The target was the anti-sigma factor antagonist from Pelagibacter.

Target sequence: MSYPEKTENDVLIITANGEIDLENSGGLREQIASALDANTAVSIIMSDVAYIDSSGVAALIESKQRAGEGGKEFKIIKPSEAVLSVIKLAKLDSFFDIEN

Starting nanobody, numbered sequentially like the target: QVQLQESGGGLVQPGGSLRLSCAASGSISNIDIMGWYRQAPGKQRELVAAILGNGVTAYADSVKGRFTISRDNAKNTVYLQMNSLKPEDTAVYYCTALLRGAIGLYWGQGTQVTVSS

Predicted starting complex, target first:
């Protein structure tokens, strides 16, 4: 299953929700990769993400790296408290482009 | 629990090279991401490089093309090859590990890298 997508101001926006763990982080990674292949800017809204673990973090790191290799933009928008807490504990808050 | 031991830091002239090593021990079968962070005087810790379980590497923009992260799974060791070093690379370098299912990093003690003429 894939998360909802829409385009606003030439940015493809993915709206994630629920738990992002080993079961579904591969699907998220592939969805973002496809979005980056077709667009110059991709953002992921994570306000409804209740849980993320290391598998989800790995997917986000890979997505940022893929965007950078293609000269493209990848942003994390409105991360939930759960998501932001994990990013800060991993000291990745300056690595990612986060918009609250 | 995971223990991380860094080595390879030191003093080097601009343009020089160093290779950092980090040996992991303990409950290492669950390590999902390993990486190197650094903290320069007066600055916050920042990611330098990461290597994911699937072998994908990621680098801070400031080190791309100069630093290479690699992993030797047989030795449970991650390396950071640092070439073309600049004074701006002066920092304490920390090895890190993120375990599957964990939400925080394990940190080594750090190793000082000083780039000065």
């Amino acid at each position: 299953m894939s998360y909802p997508e829409k385009t606003e101001n030439d940015v493809l926006i993915i709206t994630a929700n629920g738990e992002i763990d080993l079961e579904n982080s591969g699907g998220l990674r592939e969805q973002i990769a496809s979005a980056l292949d077709a667009n110059t800017a991709v953002s992921i809204i994570m306000s409804d993400v209740a849980y993320i673990d290391s598998s989800g973090v790995a997917a986000l790191i890979e997505s940022k790296q893929r965007a950078g290799e293609g000269g493209k933009e990848f942003k994390i928008i409105k991360p939930s408290e759960a998501v932001l807490s994990v990013i800060k504990l991993a000291k990745l808050d300056s690595f990612f482009d986060i918009e609250n | 629990q995971v223990q991380l031991q860094e080595s390879g830091g030191g003093l080097v002239q601009p343009g020089g090279s160093l290779r950092l090593s980090c040996a992991a021990s303990g409950s290492i079968s669950n390590i999902d991401i390993m990486g190197w962070y650094r903290q320069a005087p007066g600055k916050q810790r920042e990611l330098v490089a990461a290597i994911l379980g699937n072998g994908v590497t990621a680098y801070a923009d400031s080190v791309k093309g100069r630093f290479t992260i690699s992993r030797d799974n047989a030795k449970n060791t991650v390396y950071l090859q640092m070439n073309s070093l600049k004074p701006e690379d002066t920092a304490v370098y920390y090895c890190t590990a993120l375990l599957r299912g964990a939400i925080g990093l394990y940190w080594g003690q750090g190793t000082q890298v000083t780039v000065s003429s």

All structures and binding effects described here came from computation rather than measurement.

## Round 1

The binder with D32M/L52W/A58L/L98Y was predicted to bind far less avidly than the starting baseline. Binder D32 had hydrogen-bonded to target S54, and L98 had rested against target S54 and V57. In CDR2, L52 had covered target A58, I61 and E62, while the binder's own A58 met target Q65. The variant could not be placed reliably, perhaps because larger side chains crowded this helical face.

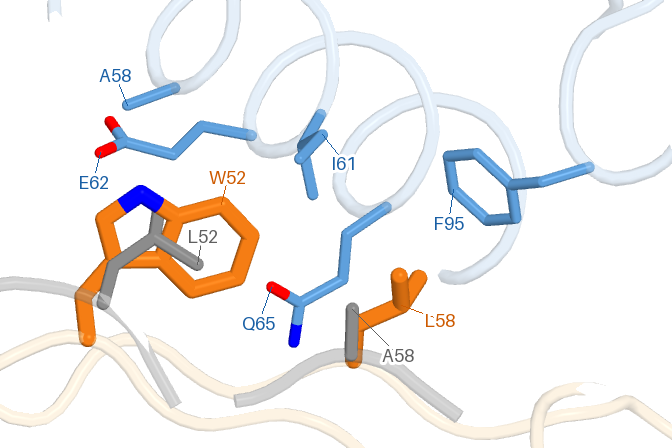
L52W and A58L near target A58, I61, E62, Q65 and F95, with old side chains gray, new ones orange and target residues blue. Here and below, any dashes link polar atoms that lie close in one sampled model; the text counts only contacts that most of the models share.

## Round 2

Applied to the baseline, L52E/G104S strongly disfavored modelled binding, and no dependable pose emerged. Binder G104 had only grazed target L89. Glutamate at binder position 52 would have brought charge against the target's nonpolar A58 and I61 and its acidic E62, a plausible mismatch.

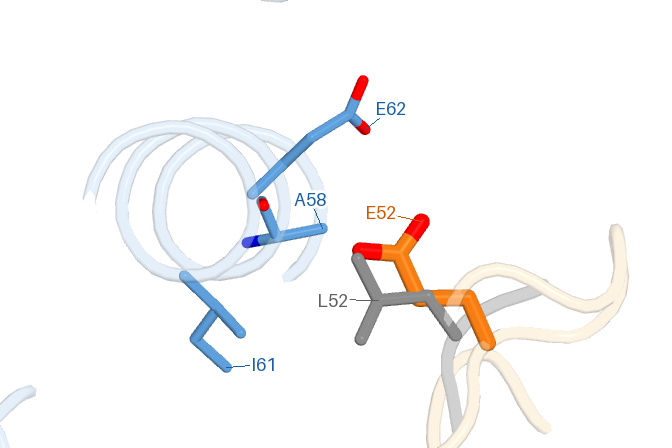
L52E, laid onto the baseline pose, near target A58, I61 and E62.

## Round 3

The L99Y/G101A/I103R variant's predicted affinity was far lower than the baseline's. In the binder's CDR3, L99 and G101 had made backbone hydrogen bonds to target S54, and I103 had leaned on target V86 and L89. Arginine probably suited that hydrophobic patch poorly, although the uncertain pose left the cause open.

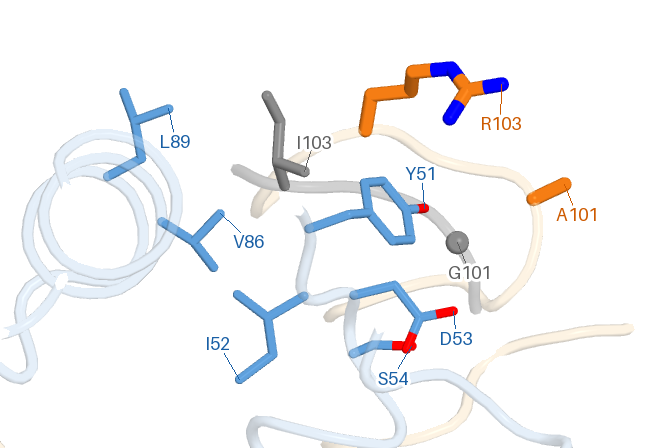
I103R and G101A, laid onto the baseline pose, near target D53, S54, V86 and L89.

## Round 4

Relative to the baseline, I33V/N54A/A58S/R100G greatly weakened the computed association. Binder I33 had touched target A58, binder A58 had met target Q65, and R100 had skimmed target S54. Alanine could not reproduce the hydrogen bond from binder N54 to target E62. That loss may have contributed, but no reliable complex was obtained.

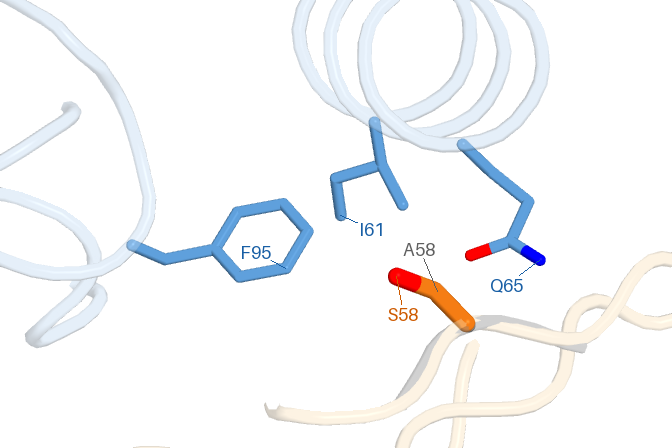
A58S, laid onto the baseline pose, near target I61, Q65 and F95.

## Round 5

D32N/L98F/I103V rendered the binder far more potent in predicted binding, and the variant became the baseline. Binder N32 hydrogen-bonded to the backbone of target S54, plausibly because an amide can donate to a carbonyl where aspartate cannot. F98 kept leucine's contacts with target S54 and V57 while offering a broader face. The smaller V103 retained target V86 but gave up L89. The substitutions shared the credit.

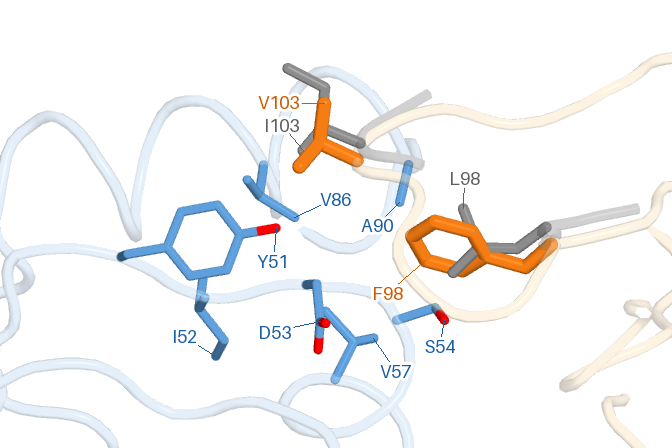
I103V and L98F near target S54, V57, V86 and A90.

## Round 6

When F98N/L99S/G101N/L105N was made, modelled binding fell steeply and the pose became unreliable. Binder F98 had lain against target S54 and V57, and L105 against target A90. L99 had bonded to target S54 through its backbone, with G101 hovering nearby. Making all these positions polar probably deprived CDR3 of useful hydrophobic surface.

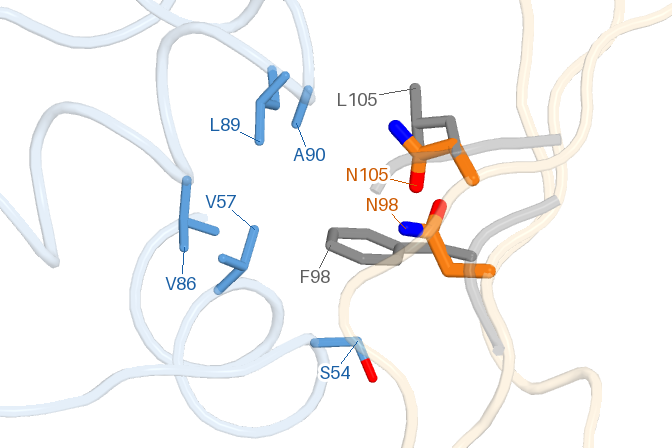
F98N and L105N, laid onto the baseline pose, near target S54, V57, L89 and A90.

## Round 7

The binder with A58V/Y59L/F98I/L99I was expected to bind far less avidly than the baseline. Binder A58 and Y59 had only brushed target Q65 and F95. In CDR3, β-branched isoleucines replaced the ring against target V57 and the residue whose backbone bonded to target S54. They may have distorted the loop, but no trustworthy pose showed this.

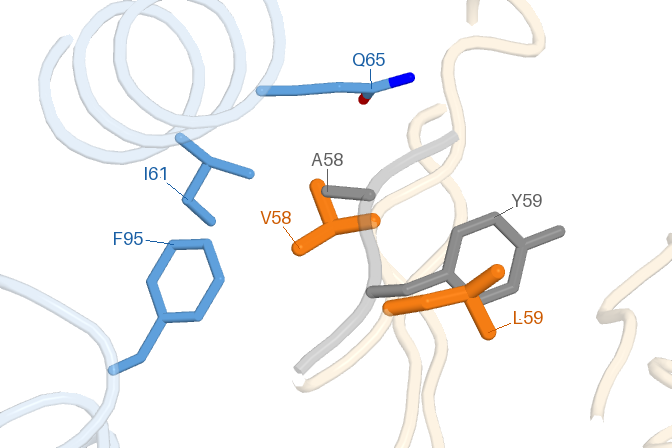
A58V and Y59L near target I61, Q65 and F95.

## Round 8

T57D/L105Y heavily disfavored predicted binding and left the binder's placement uncertain. Binder T57 had been marginally in contact with target Q65, while L105 had sat against target A90. Either the added charge or the bulky ring could have been responsible.

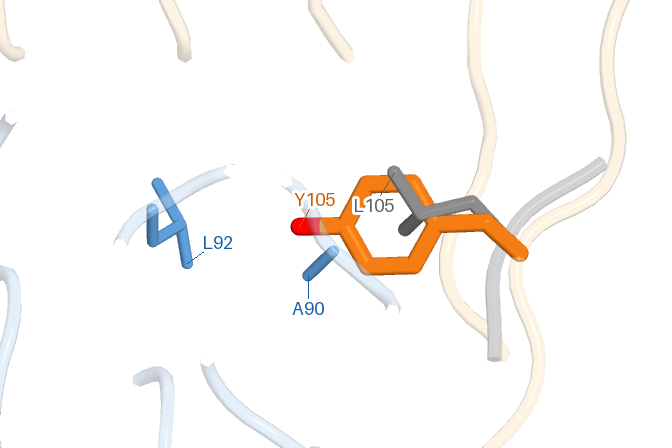
L105Y near target A90 and L92.

## Round 9

The R100Y/L105P variant's computed affinity was far higher than the baseline's, and both substitutions were kept. Binder R100 had scarcely reached target S54, whereas Y100 settled against target L22, adding a hydrophobic contact. P105 preserved leucine's contact with target A90 and may have stiffened CDR3.

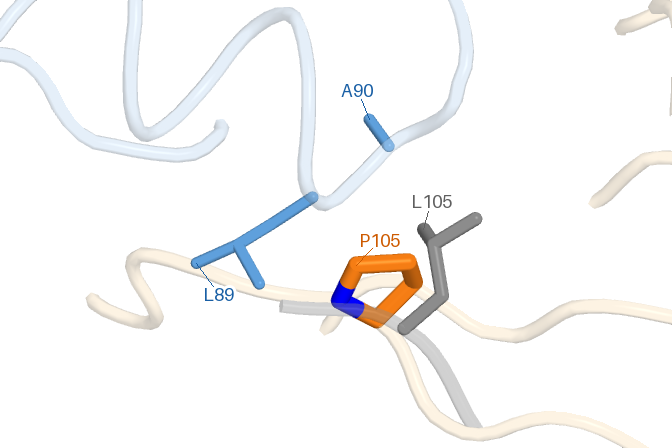
L105P near target L89 and A90.

## Round 10

I28T/M34T/G53S/G104V strengthened the predicted association and was carried forward. Binder positions 28, 34 and 53 made no lasting target contact before or after, and V104 grazed target L89 as glycine had. Elsewhere, binder I33 gained target I61, while L52 lost target E62. These contacts did not clearly explain the improvement, which may have arisen through loop shape.

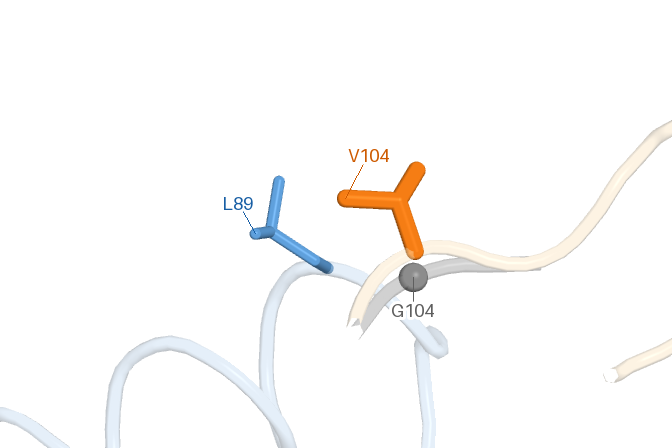
G104V near target L89.

## Round 11

N54F/G101A made the binder less potent than the baseline in modelled binding. Binder N54's hydrogen bond to target E62 disappeared, and phenylalanine found no stable partner. A101, like glycine, only skirted target Y51, D53 and S54. Binder I33 gained target S54, but I33 and L52 both lost target I61, and F98 lost target V57. The missing bond may have loosened the surrounding fit.

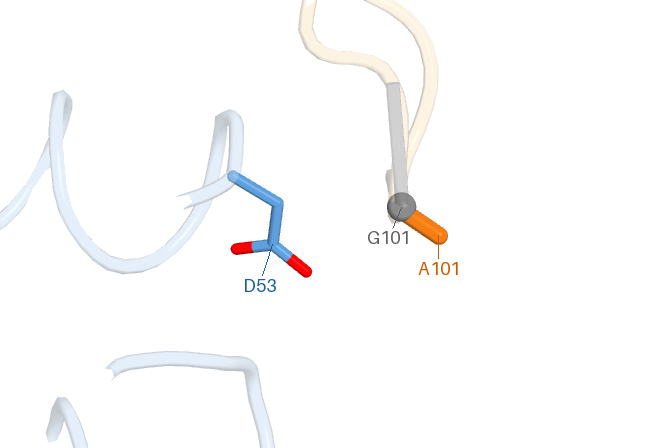
G101A near target D53.

## Round 12

With N32Y/F98L, predicted binding dropped sharply. Binder N32 had hydrogen-bonded to both the backbone and side chain of target S54, whereas Y32 merely lay against target S54, S55 and A58. L98 retained target S54 but lost V57 and A90. A backbone bond from binder G101 to target S54 and a contact between P105 and target L89 appeared, evidently without compensating.

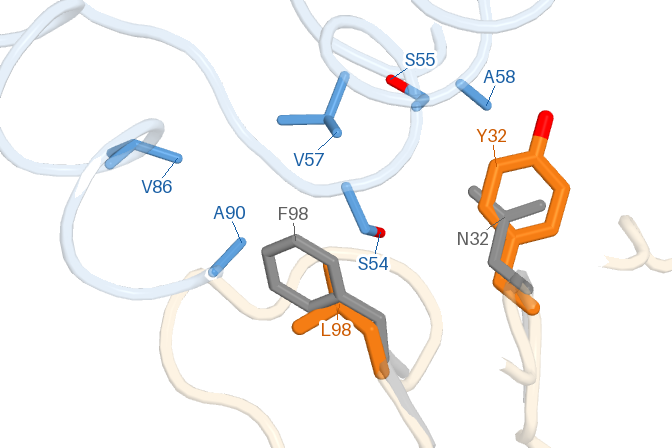
N32Y and F98L near target S54, S55, V57, A58 and A90.

## Round 13

The binder with N32T/Y100F/V103Y/P105Y was predicted to bind far less avidly than the baseline, and its pose shifted. Binder T32 lost the bonds to target S54. F100 left target L22 for D53, S54, V57 and V86, while Y103 exchanged target Y51, D53 and V86 for L89. Y105 touched target A90 and K91. Despite new contacts by binder Y37 and V56, I33 lost target V57, A58 and I61, suggesting that the added rings had displaced the binder.

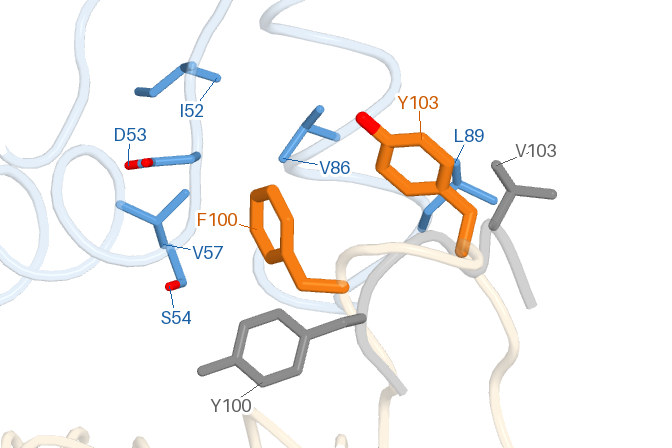
Y100F and V103Y, with the old binder laid onto the new pose, near target D53, S54, V57, V86 and L89.

## Round 14

Applied to the baseline, V56I/A58L/F98Y/L99D strongly disfavored computed binding. Binder I56 still met target E62, and D99 kept the backbone bond to target S54. L58 moved from target Q65 to I61 and F95, while Y98 lost target V57. Binder L52 and G101 gained contacts, but I33 lost target V57 and I61, and L52 also lost I61. The larger side chains may have pried this hydrophobic center apart.

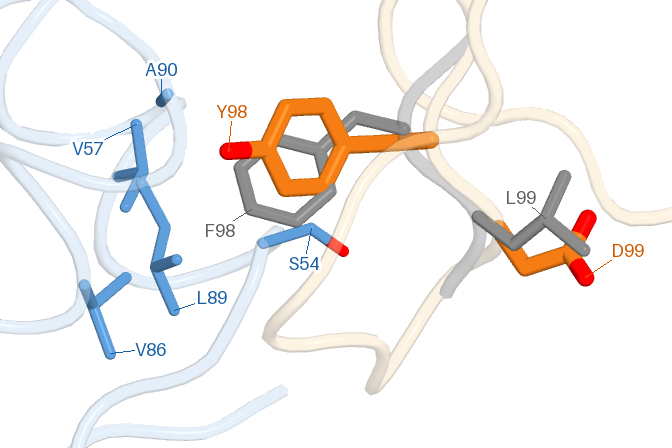
F98Y and L99D near target S54, V57, V86 and A90.

## Round 15

The N32F/I33Y/P105Y variant's predicted affinity was far below the baseline's, with no credible pose. Phenylalanine could not supply binder N32's hydrogen bonds to target S54. Tyrosines may also have been too large where binder I33 had fitted against target V57, A58 and I61, and P105 against target A90.

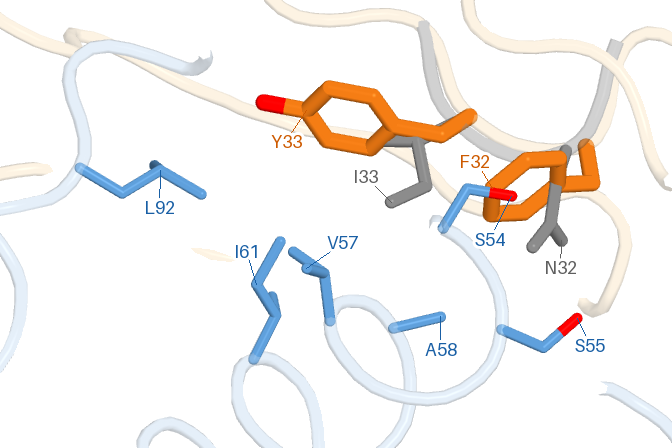
N32F and I33Y, laid onto the baseline pose, near target S54, V57, A58 and I61.

## Round 16

N32D/F98L/Y100R/V103I, which restored starting residues, weakened the modelled association relative to the baseline. Binder D32 still hydrogen-bonded to target S54, but not to its backbone. L98 lost target V57 and A90, R100 only brushed target L22, and I103 lost target Y51. The G101 and P105 gains of round 12 recurred, but apparently did not offset these losses.

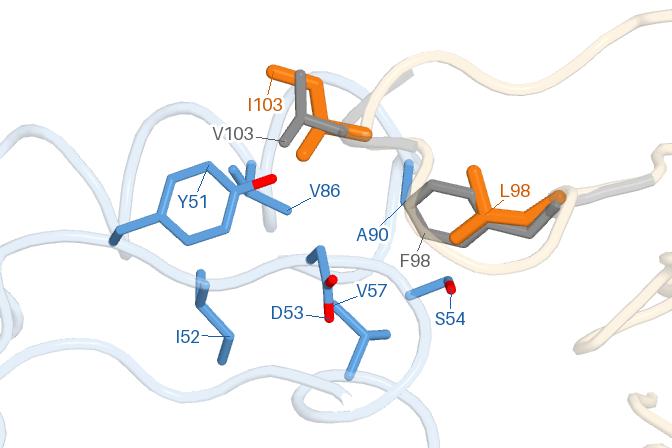
V103I and F98L near target Y51, D53, S54, V57, V86 and A90.

## What the predictions favored

The best design was that of round 10, combining the substitutions of rounds 5, 9 and 10. It was confidently placed and predicted to bind far better than the start.

Final sequence: QVQLQESGGGLVQPGGSLRLSCAASGSTSNINITGWYRQAPGKQRELVAAILSNGVTAYADSVKGRFTISRDNAKNTVYLQMNSLKPEDTAVYYCTAFLYGAVVPYWGQGTQVTVSS

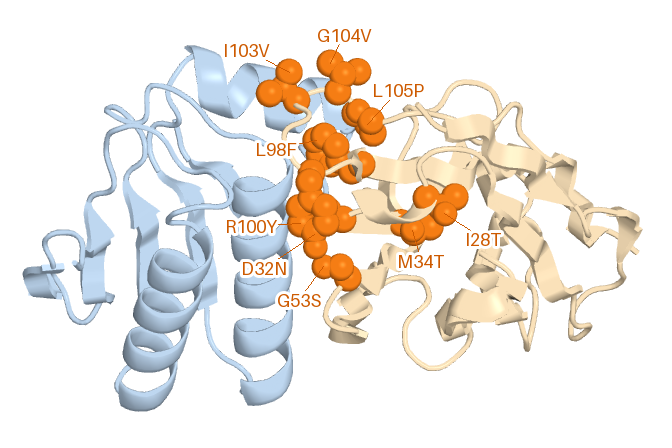
The final complex, with the target pale blue, the binder pale orange and side chains differing from the start as orange spheres.

The predictions favored hydrogen bonds set around a close hydrophobic fit. Target S54 was the polar hub, engaged by binder N32 and the backbones of L99 and A102, while target E62 paired with binder N54.

Medium aliphatic side chains, binder I33 and L52, suited the target's V57, A58 and I61 face. The favored aromatic residues were binder F98, against target S54, V57 and A90, and Y100, against target L22. Compact V103 fitted target Y51, D53 and V86, and P105 fitted target A90. Framework residues Y37, L47 and W107, never varied, covered target A90, K91, L92 and F95.

The changes to avoid were loss of the amides at binder positions 32 and 54, added bulk at 33, 52, 58, 103 or 105, charge at 52 or 103, and replacement of F98. Because every round combined substitutions, these single-position preferences remained inferences.